Fitting a minibinder to a PucR family regulator

A protein surface that mixes small nonpolar side chains with long charged ones poses two problems at once. A binder has to cover the nonpolar parts closely, and it has to offer partners to any charges it takes out of water. The target here, a PucR family transcriptional regulator from Thermomonosporaceae, presents such a surface, built from helices and a proline-containing loop. Nobody has measured binding for these designs, and every structure and outcome below comes from computation.

The target sequence, which may be one domain of the full protein: MQPELDQFLADRIDEITAEVTGEIAARVPVYAHLRATEILNVVRDALAVYAGACEASAVLPVFRALGAGEACAGQDVRHLESALRTGARVLVRRTASAAARLYPPTAEYITVMETAFIAEGELVGAAVDGHRRAMRPAVASRLSSLLSGN

The starting design, an 85-residue minibinder: MKKNYGGLLKDEKSKKFFKKMKKILKEKGLSDEEADGFIRLALIVFSSQYKDEEFESEEEQAEAFLDLVSEFYSLHRGEDYSLLN

The two are predicted to dock like this:
Amino acid sequence: MQPELDQFLADRIDEITAEVTGEIAARVPVYAHLRATEILNVVRDALAVYAGACEASAVLPVFRALGAGEACAGQDVRHLESALRTGARVLVRRTASAAARLYPPTAEYITVMETAFIAEGELVGAAVDGHRRAMRPAVASRLSSLLSGN
Amino acid sequence: MKKNYGGLLKDEKSKKFFKKMKKILKEKGLSDEEADGFIRLALIVFSSQYKDEEFESEEEQAEAFLDLVSEFYSLHRGEDYSLLN
Repeated sequence: MQPELDQFLADRIDEITAEVTGEIAARVPVYAHLRATEILNVVRDALAVYAGACEASAVLPVFRALGAGEACAGQDVRHLESALRTGARVLVRRTASAAARLYPPTAEYITVMETAFIAEGELVGAAVDGHRRAMRPAVASRLSSLLSGN
Repeated sequence: MKKNYGGLLKDEKSKKFFKKMKKILKEKGLSDEEADGFIRLALIVFSSQYKDEEFESEEEQAEAFLDLVSEFYSLHRGEDYSLLN
């Protein structure tokens, strides 16, 4: 466990979340009005995973729910994925920068950072999967059929 | 084709490039393990930052990677200098 890194990032959570929000709004126009308060908890969970304080598996349900919520709100999965990868680039960069500032780059910390890189794919994948499951034609088709069944 | 440059540097050129970079880091006072660690840290971030990037050349790709290594070294030292000054 890397408590110094986790605490360093946690102390800067508002600043980091604002940076993520700004980058997403700049890169993904459909999210131009995204507010930091809407993603603070997701950013916190992701940073805990990247810092090695939490396993990716513990937060996959959160990312799956995020994806499902965006699907129910009518958001295109491609825009969601772009936003998530934009945010991940910020968070990975912030985590690596914090690690570089705090510690010599020992094998133990590099292994944690390599694990964080793998976790990025898992988190994004969970959100995309949650979105896809919420958009499955069987669910949408049944509602459409009920409304048009006369 | 650019697909040949979309990942990391190729075999023998990559080995020479990393060996040169490791030498520079060790000249600045890092141990062998620390120098390897900085290069690996930069590879992690490089993969995240440039996952879908198409580079015009191996030289452009190497420069982007070098910029990351320089940034992380500067953060570690509390300095704002390039490694290749």

The binder approaches mainly with its second and third helices. Helix 2 runs from the target's P104 and P105, past I110 and E114, to V92, F117 and E120. Helix 3 lies against the target's R93, A96, S97 and A100. Among the residues discussed here, those numbered 85 and above are the target's, and the lower numbers are the binder's. Each mutant is built on and compared with the parent sequence, meaning the best design so far.

Introducing L41V/E71W is predicted to lower binding to the target. In the parent sequence, L41 on helix 2 rests against the target's A96 and M113, while E71 on helix 3 forms a salt bridge with R93. Valine has less reach than leucine, and tryptophan replaces a negative charge with a bulky neutral ring. The model cannot place this mutant with confidence, and either mutation could be responsible.

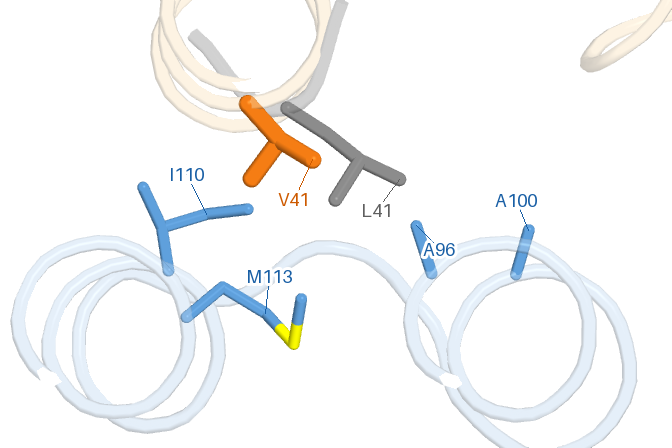
L41V laid onto the parent's pose near target A96 and M113, with the old side chain in gray, the new one in orange and target residues in blue. In every panel, a dashed line is a polar contact in that particular model; the text counts only contacts that most of the models share.

The S48W/E71Y mutant is expected to engage the target far less strongly than the parent sequence does. S48 on helix 2 sits against the target's V92 and F117 and hydrogen bonds to E120. Tryptophan may be too large for that spot, and tyrosine at 71 cannot form the salt bridge to R93. No reliable complex emerges, and the two effects cannot be separated.

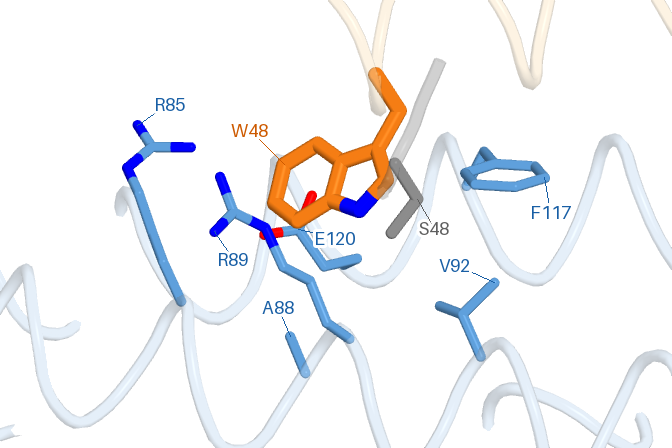
S48W among target V92, F117 and E120.

The prediction for F38I/L83F is enhanced affinity. On helix 2, isoleucine keeps the contact that phenylalanine made with the target's P105, while position 83 on helix 3 has no lasting target contact in either form. Elsewhere, E71 gains a hydrogen bond to S97, L75 reaches A100, and H76 meets P105 while giving up its hydrogen bond to the A100 backbone. Helix 3 seems to settle differently, though neither mutation can be credited alone. Both enter the parent sequence.

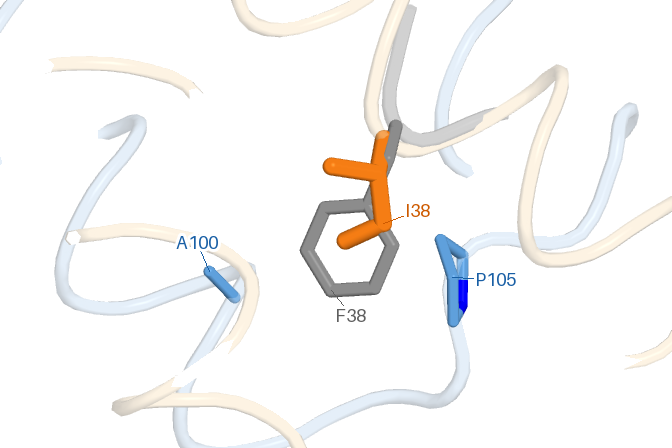
F38I beside target P105 and A100.

Relative to the parent sequence, G37I makes a much poorer predicted binder. G37 on helix 2 only grazes the target's P105 and I110, which might look like a gap worth filling. With isoleucine there, however, the model finds no dependable binding position. The glycine may be what lets the helix come so close.

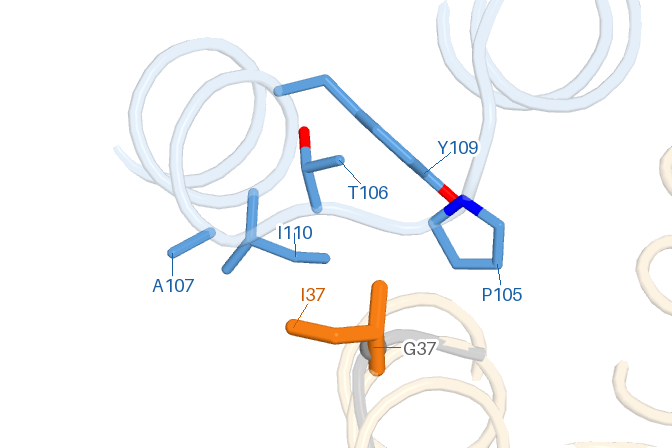
G37I facing target P105, Y109 and I110.

After G37F, the binder shows a computed loss in affinity. The ring does find a place against the target's P105, Y109 and I110, and S48 picks up contact with F117, but I38 loses P105 and I44 loses F117. Phenylalanine is less damaging than the branched isoleucine, yet both results suggest that bulk at 37 disturbs the seating of helix 2. The glycine stays.

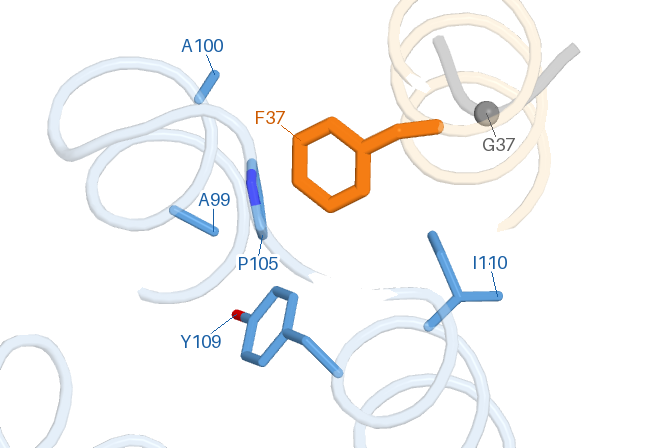
G37F with target P105, Y109 and I110.

Introducing H76Y is predicted to raise binding to the target. H76 on helix 3 lies against the target's P104 and P105. Tyrosine keeps those contacts and extends to Y103, although the binder's Q49 stops packing against R89. Aromatic rings stack well on proline, and tyrosine probably has a good shape for covering this loop. Y76 is carried forward.

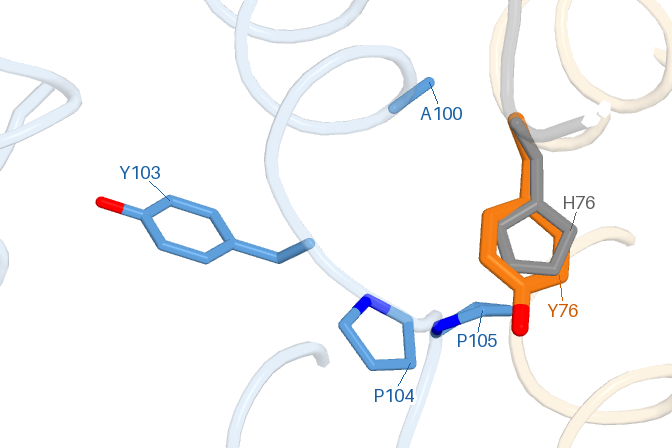
H76Y against target Y103, P104 and P105.

The I38L/S48N mutant engages the target more strongly than the parent sequence in the model. Leucine at 38 still touches the target's P105. S48 by now contacts only V92, whereas asparagine keeps that contact and hydrogen bonds to E120. The binder's K51, in the loop after helix 2, also gains a salt bridge to E120, while L41 loses A96. Better pairing of that glutamate is a plausible explanation, but leucine also suits a helix better than isoleucine does and may contribute. Both mutations are kept.

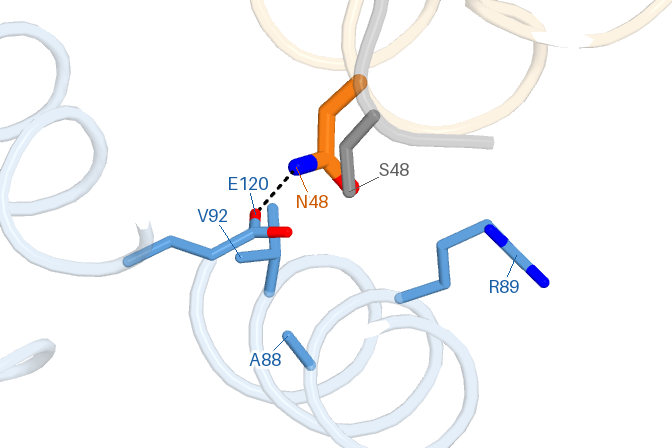
S48N near target V92 and E120.

E71V/Y76H comes out as strongly affinity-reducing in the prediction. Valine can make neither the salt bridge to the target's R93 nor the hydrogen bond to S97, and histidine undoes the change that brought position 76 to Y103. The complex is no longer modelled with confidence. Earlier designs bound in the model with H76, which casts suspicion on E71V without isolating it.

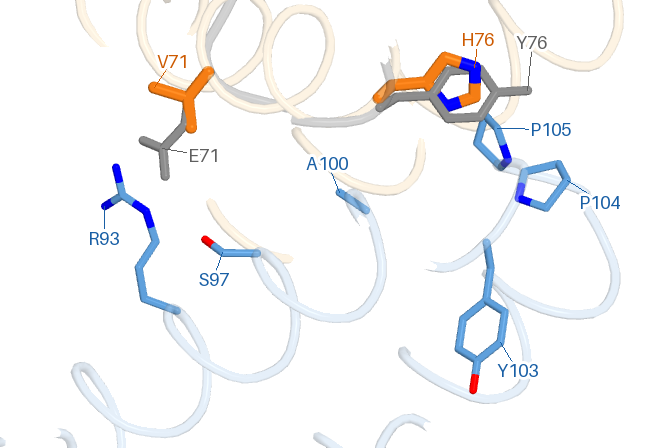
E71V/Y76H laid onto the parent's pose, with target R93, S97 and Y103 to P105.

Compared with the parent sequence, E33D/F72W is expected to be a far poorer binder. E33 on helix 2 touches the target's T106, and F72 on helix 3 lies across A96, S97 and A100. Those small residues offer a flat bed for a phenyl ring, and tryptophan may not fit it. Aspartate also shortens the reach of position 33. With no trustworthy structure for the mutant, both explanations remain open.

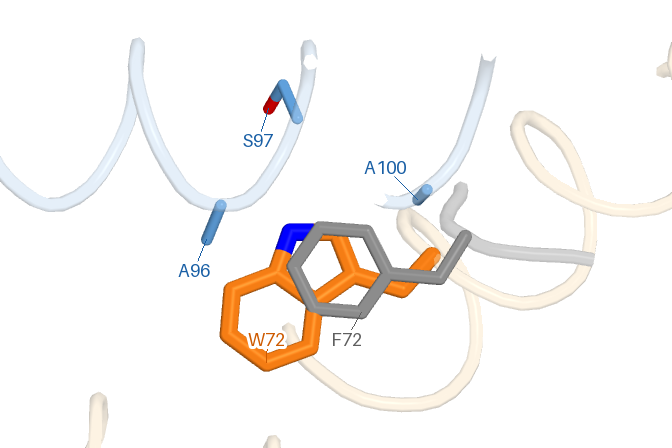
F72W over target A96, S97 and A100.

After D67S, predicted affinity is about level with that of the parent sequence. Position 67 is on helix 3, but neither aspartate nor serine makes sustained contact with the target, so this charge appears dispensable. The mutation is not carried forward.

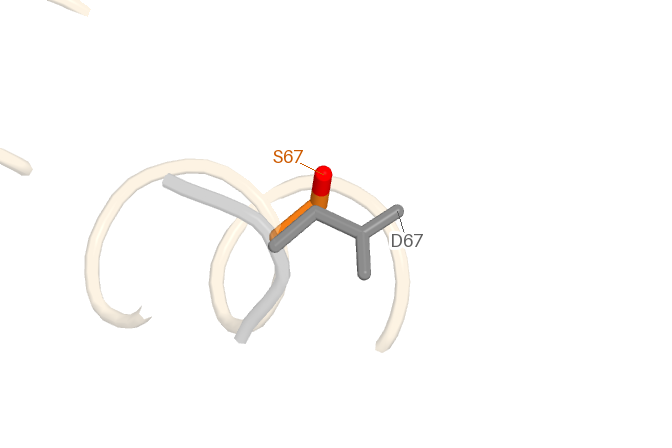
D67S, with no target residue close enough to draw.

Introducing E34L/L38D is predicted to lower binding sharply. Both positions are on helix 2 and lean on the target's P105. Aspartate at 38 would set a charge against a nonpolar ring, a likely penalty, while leucine at 34 removes a charge from the end of the interface. The model settles on no clear binding mode, so the share of each is unknown.

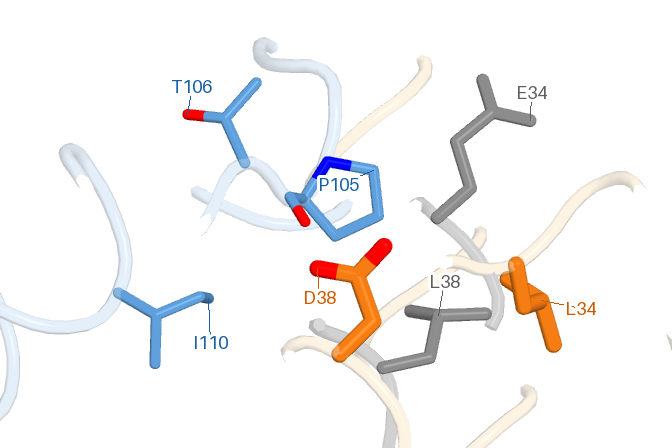
E34L/L38D laid onto the parent's pose near target P105, T106 and I110.

The L68G mutant is modelled as engaging the target much less strongly than the parent sequence. L68 on helix 3 packs against the target's R93, the same arginine that pairs with E71, and without it the binder cannot be placed reliably. Arginine has a hydrocarbon stem that benefits from nonpolar cover. Glycine removes that cover and may also destabilize the helix.

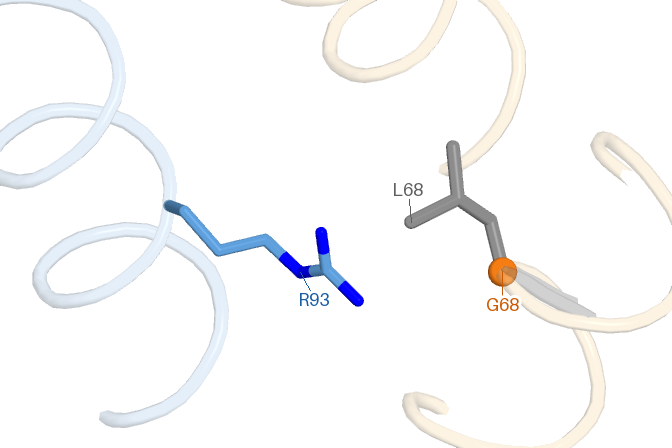
L68G laid onto the parent's pose beside target R93.

The computed verdict on Y5R/D67S is roughly affinity-neutral. Y5 sits in a loop near the binder's N-terminus, and neither it nor position 67 holds a contact with the target before or after mutation. The pair makes the binder more positive with no evident benefit, and the parent sequence stands.

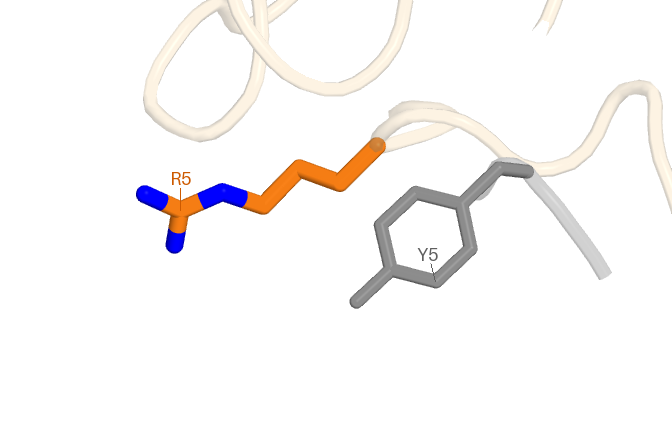
Y5R with the parent binder laid onto the new pose and no target residue in range.

Relative to the parent sequence, Y5R alone makes a poorer predicted binder. Like the tyrosine, the arginine has no persistent contact with the target. The contacts explain neither this loss nor its absence when D67S is also present.

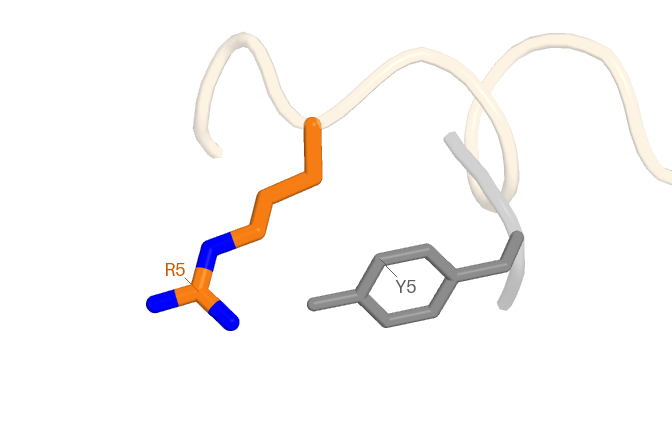
The single mutation Y5R, with the parent binder laid onto the new pose and no target residue nearby.

After E34L/Y76G, the binder is expected to suffer a large loss in affinity, and its position on the target becomes uncertain. Glycine deletes the ring that covers the target's Y103, P104 and P105, while E34L alters another neighbor of P105. Losing the ring is a natural explanation, but E34L also appears in an earlier weakened mutant and cannot be cleared.

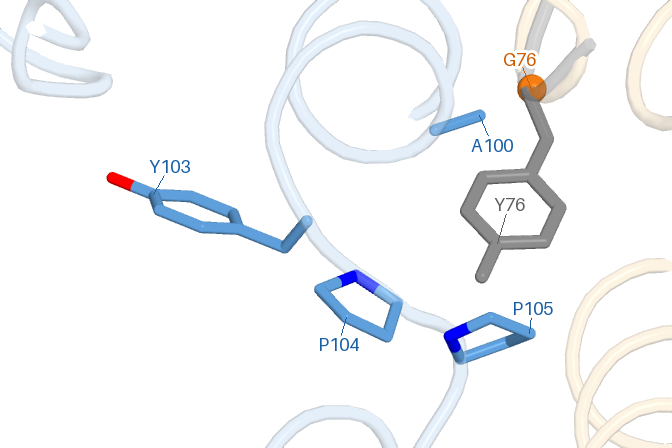
Y76G laid onto the parent's pose at target Y103, P104 and P105.

Introducing E71D/Y76W is predicted to lower binding greatly, even though both substitutions are conservative. Aspartate keeps the salt bridge to the target's R93 but loses the hydrogen bond to S97. Tryptophan keeps P104 and P105 but loses Y103. The binder's Q49 and L68 also stop packing against R93, while L41 gains M113. Preserving charge and aromatic character is apparently not enough, and length or shape seems to matter at one or both positions.

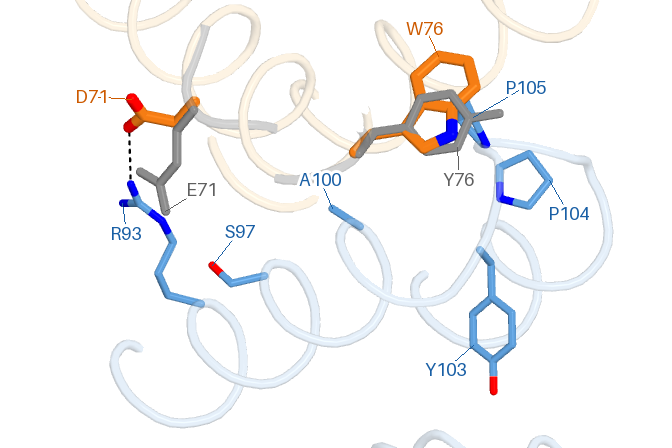
E71D/Y76W with target R93, S97 and Y103 to P105.

The L38Y mutant engages the target far less strongly than the parent sequence in the model. Tyrosine still touches the target's P105, and N48 gains contact with R89, but Y76 loses P105 and L75 loses A100. Those are much the same helix 3 contacts that appeared when F38I/L83F removed an aromatic ring from this position. A ring at 38 may therefore keep helix 3 from sitting closely.

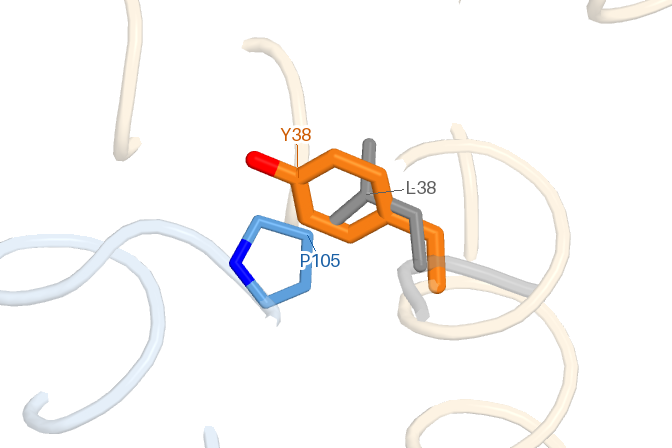
L38Y next to target P105.

E33Y/E34V is predicted to be strongly affinity-reducing. In the parent sequence, these helix 2 glutamates touch the target's T106 and P105, respectively, and the mutant yields no convincing complex. Neither forms a salt bridge with the target, so the contacts offer little explanation. Acidic residues near the start of a helix often stabilize it, and valine is a poor helix former, so the cost may lie partly within the binder.

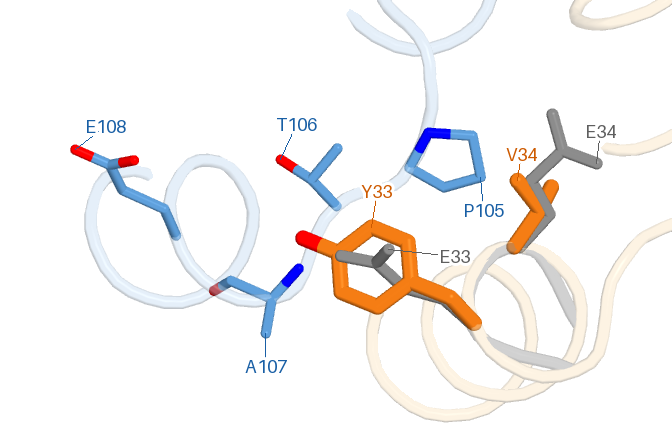
E33Y/E34V laid onto the parent's pose near target P105, T106 and A107.

The best design overall is the parent sequence established by I38L/S48N. It differs from the start by F38L/S48N/H76Y/L83F, its predicted binding is far better, and its interface is modelled with confidence.

Its sequence is: MKKNYGGLLKDEKSKKFFKKMKKILKEKGLSDEEADGLIRLALIVFSNQYKDEEFESEEEQAEAFLDLVSEFYSLYRGEDYSFLN

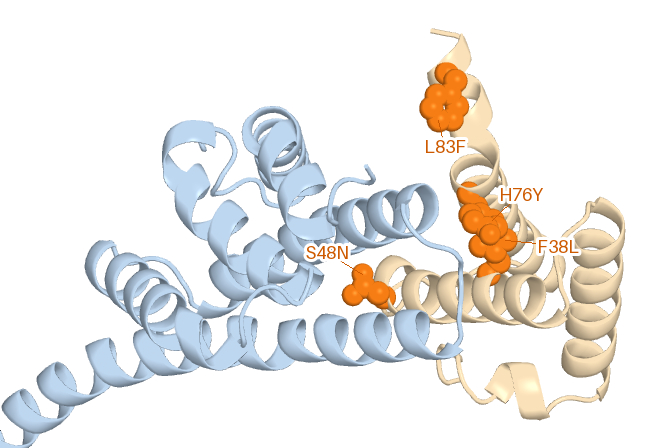
The final complex, with the target in pale blue, the binder in pale orange and the side chains that differ from the start as orange spheres.

The predictions favor a binder that covers the target's Y103 to P105 loop closely without crowding it. That means tyrosine at binder position 76, an aliphatic side chain such as leucine at 38, and glycine at 37. Along the target helix, they favor L68 against R93 and a full-length glutamate at 71 that reaches both R93 and S97, with F72 and L75 lying over the small residues from A96 to A100.

On helix 2 of the best design, L41 and I44 provide nonpolar cover for the target's I110 and F117, and R40 pairs with E114 and hydrogen bonds to T111, although R40 and I44 are never varied. At the far end, the predictions favor a modest polar side chain at 48, with asparagine joining K51 to pair with the target's E120.

The clearest things to avoid are bulk at 37, tyrosine at 38 and glycine at 68. Replacing E33, E34, L41, E71 or F72, putting a charge at 38, or putting tryptophan at 48 or 76 also accompanies predicted losses, but only in double mutants, so those warnings are less certain.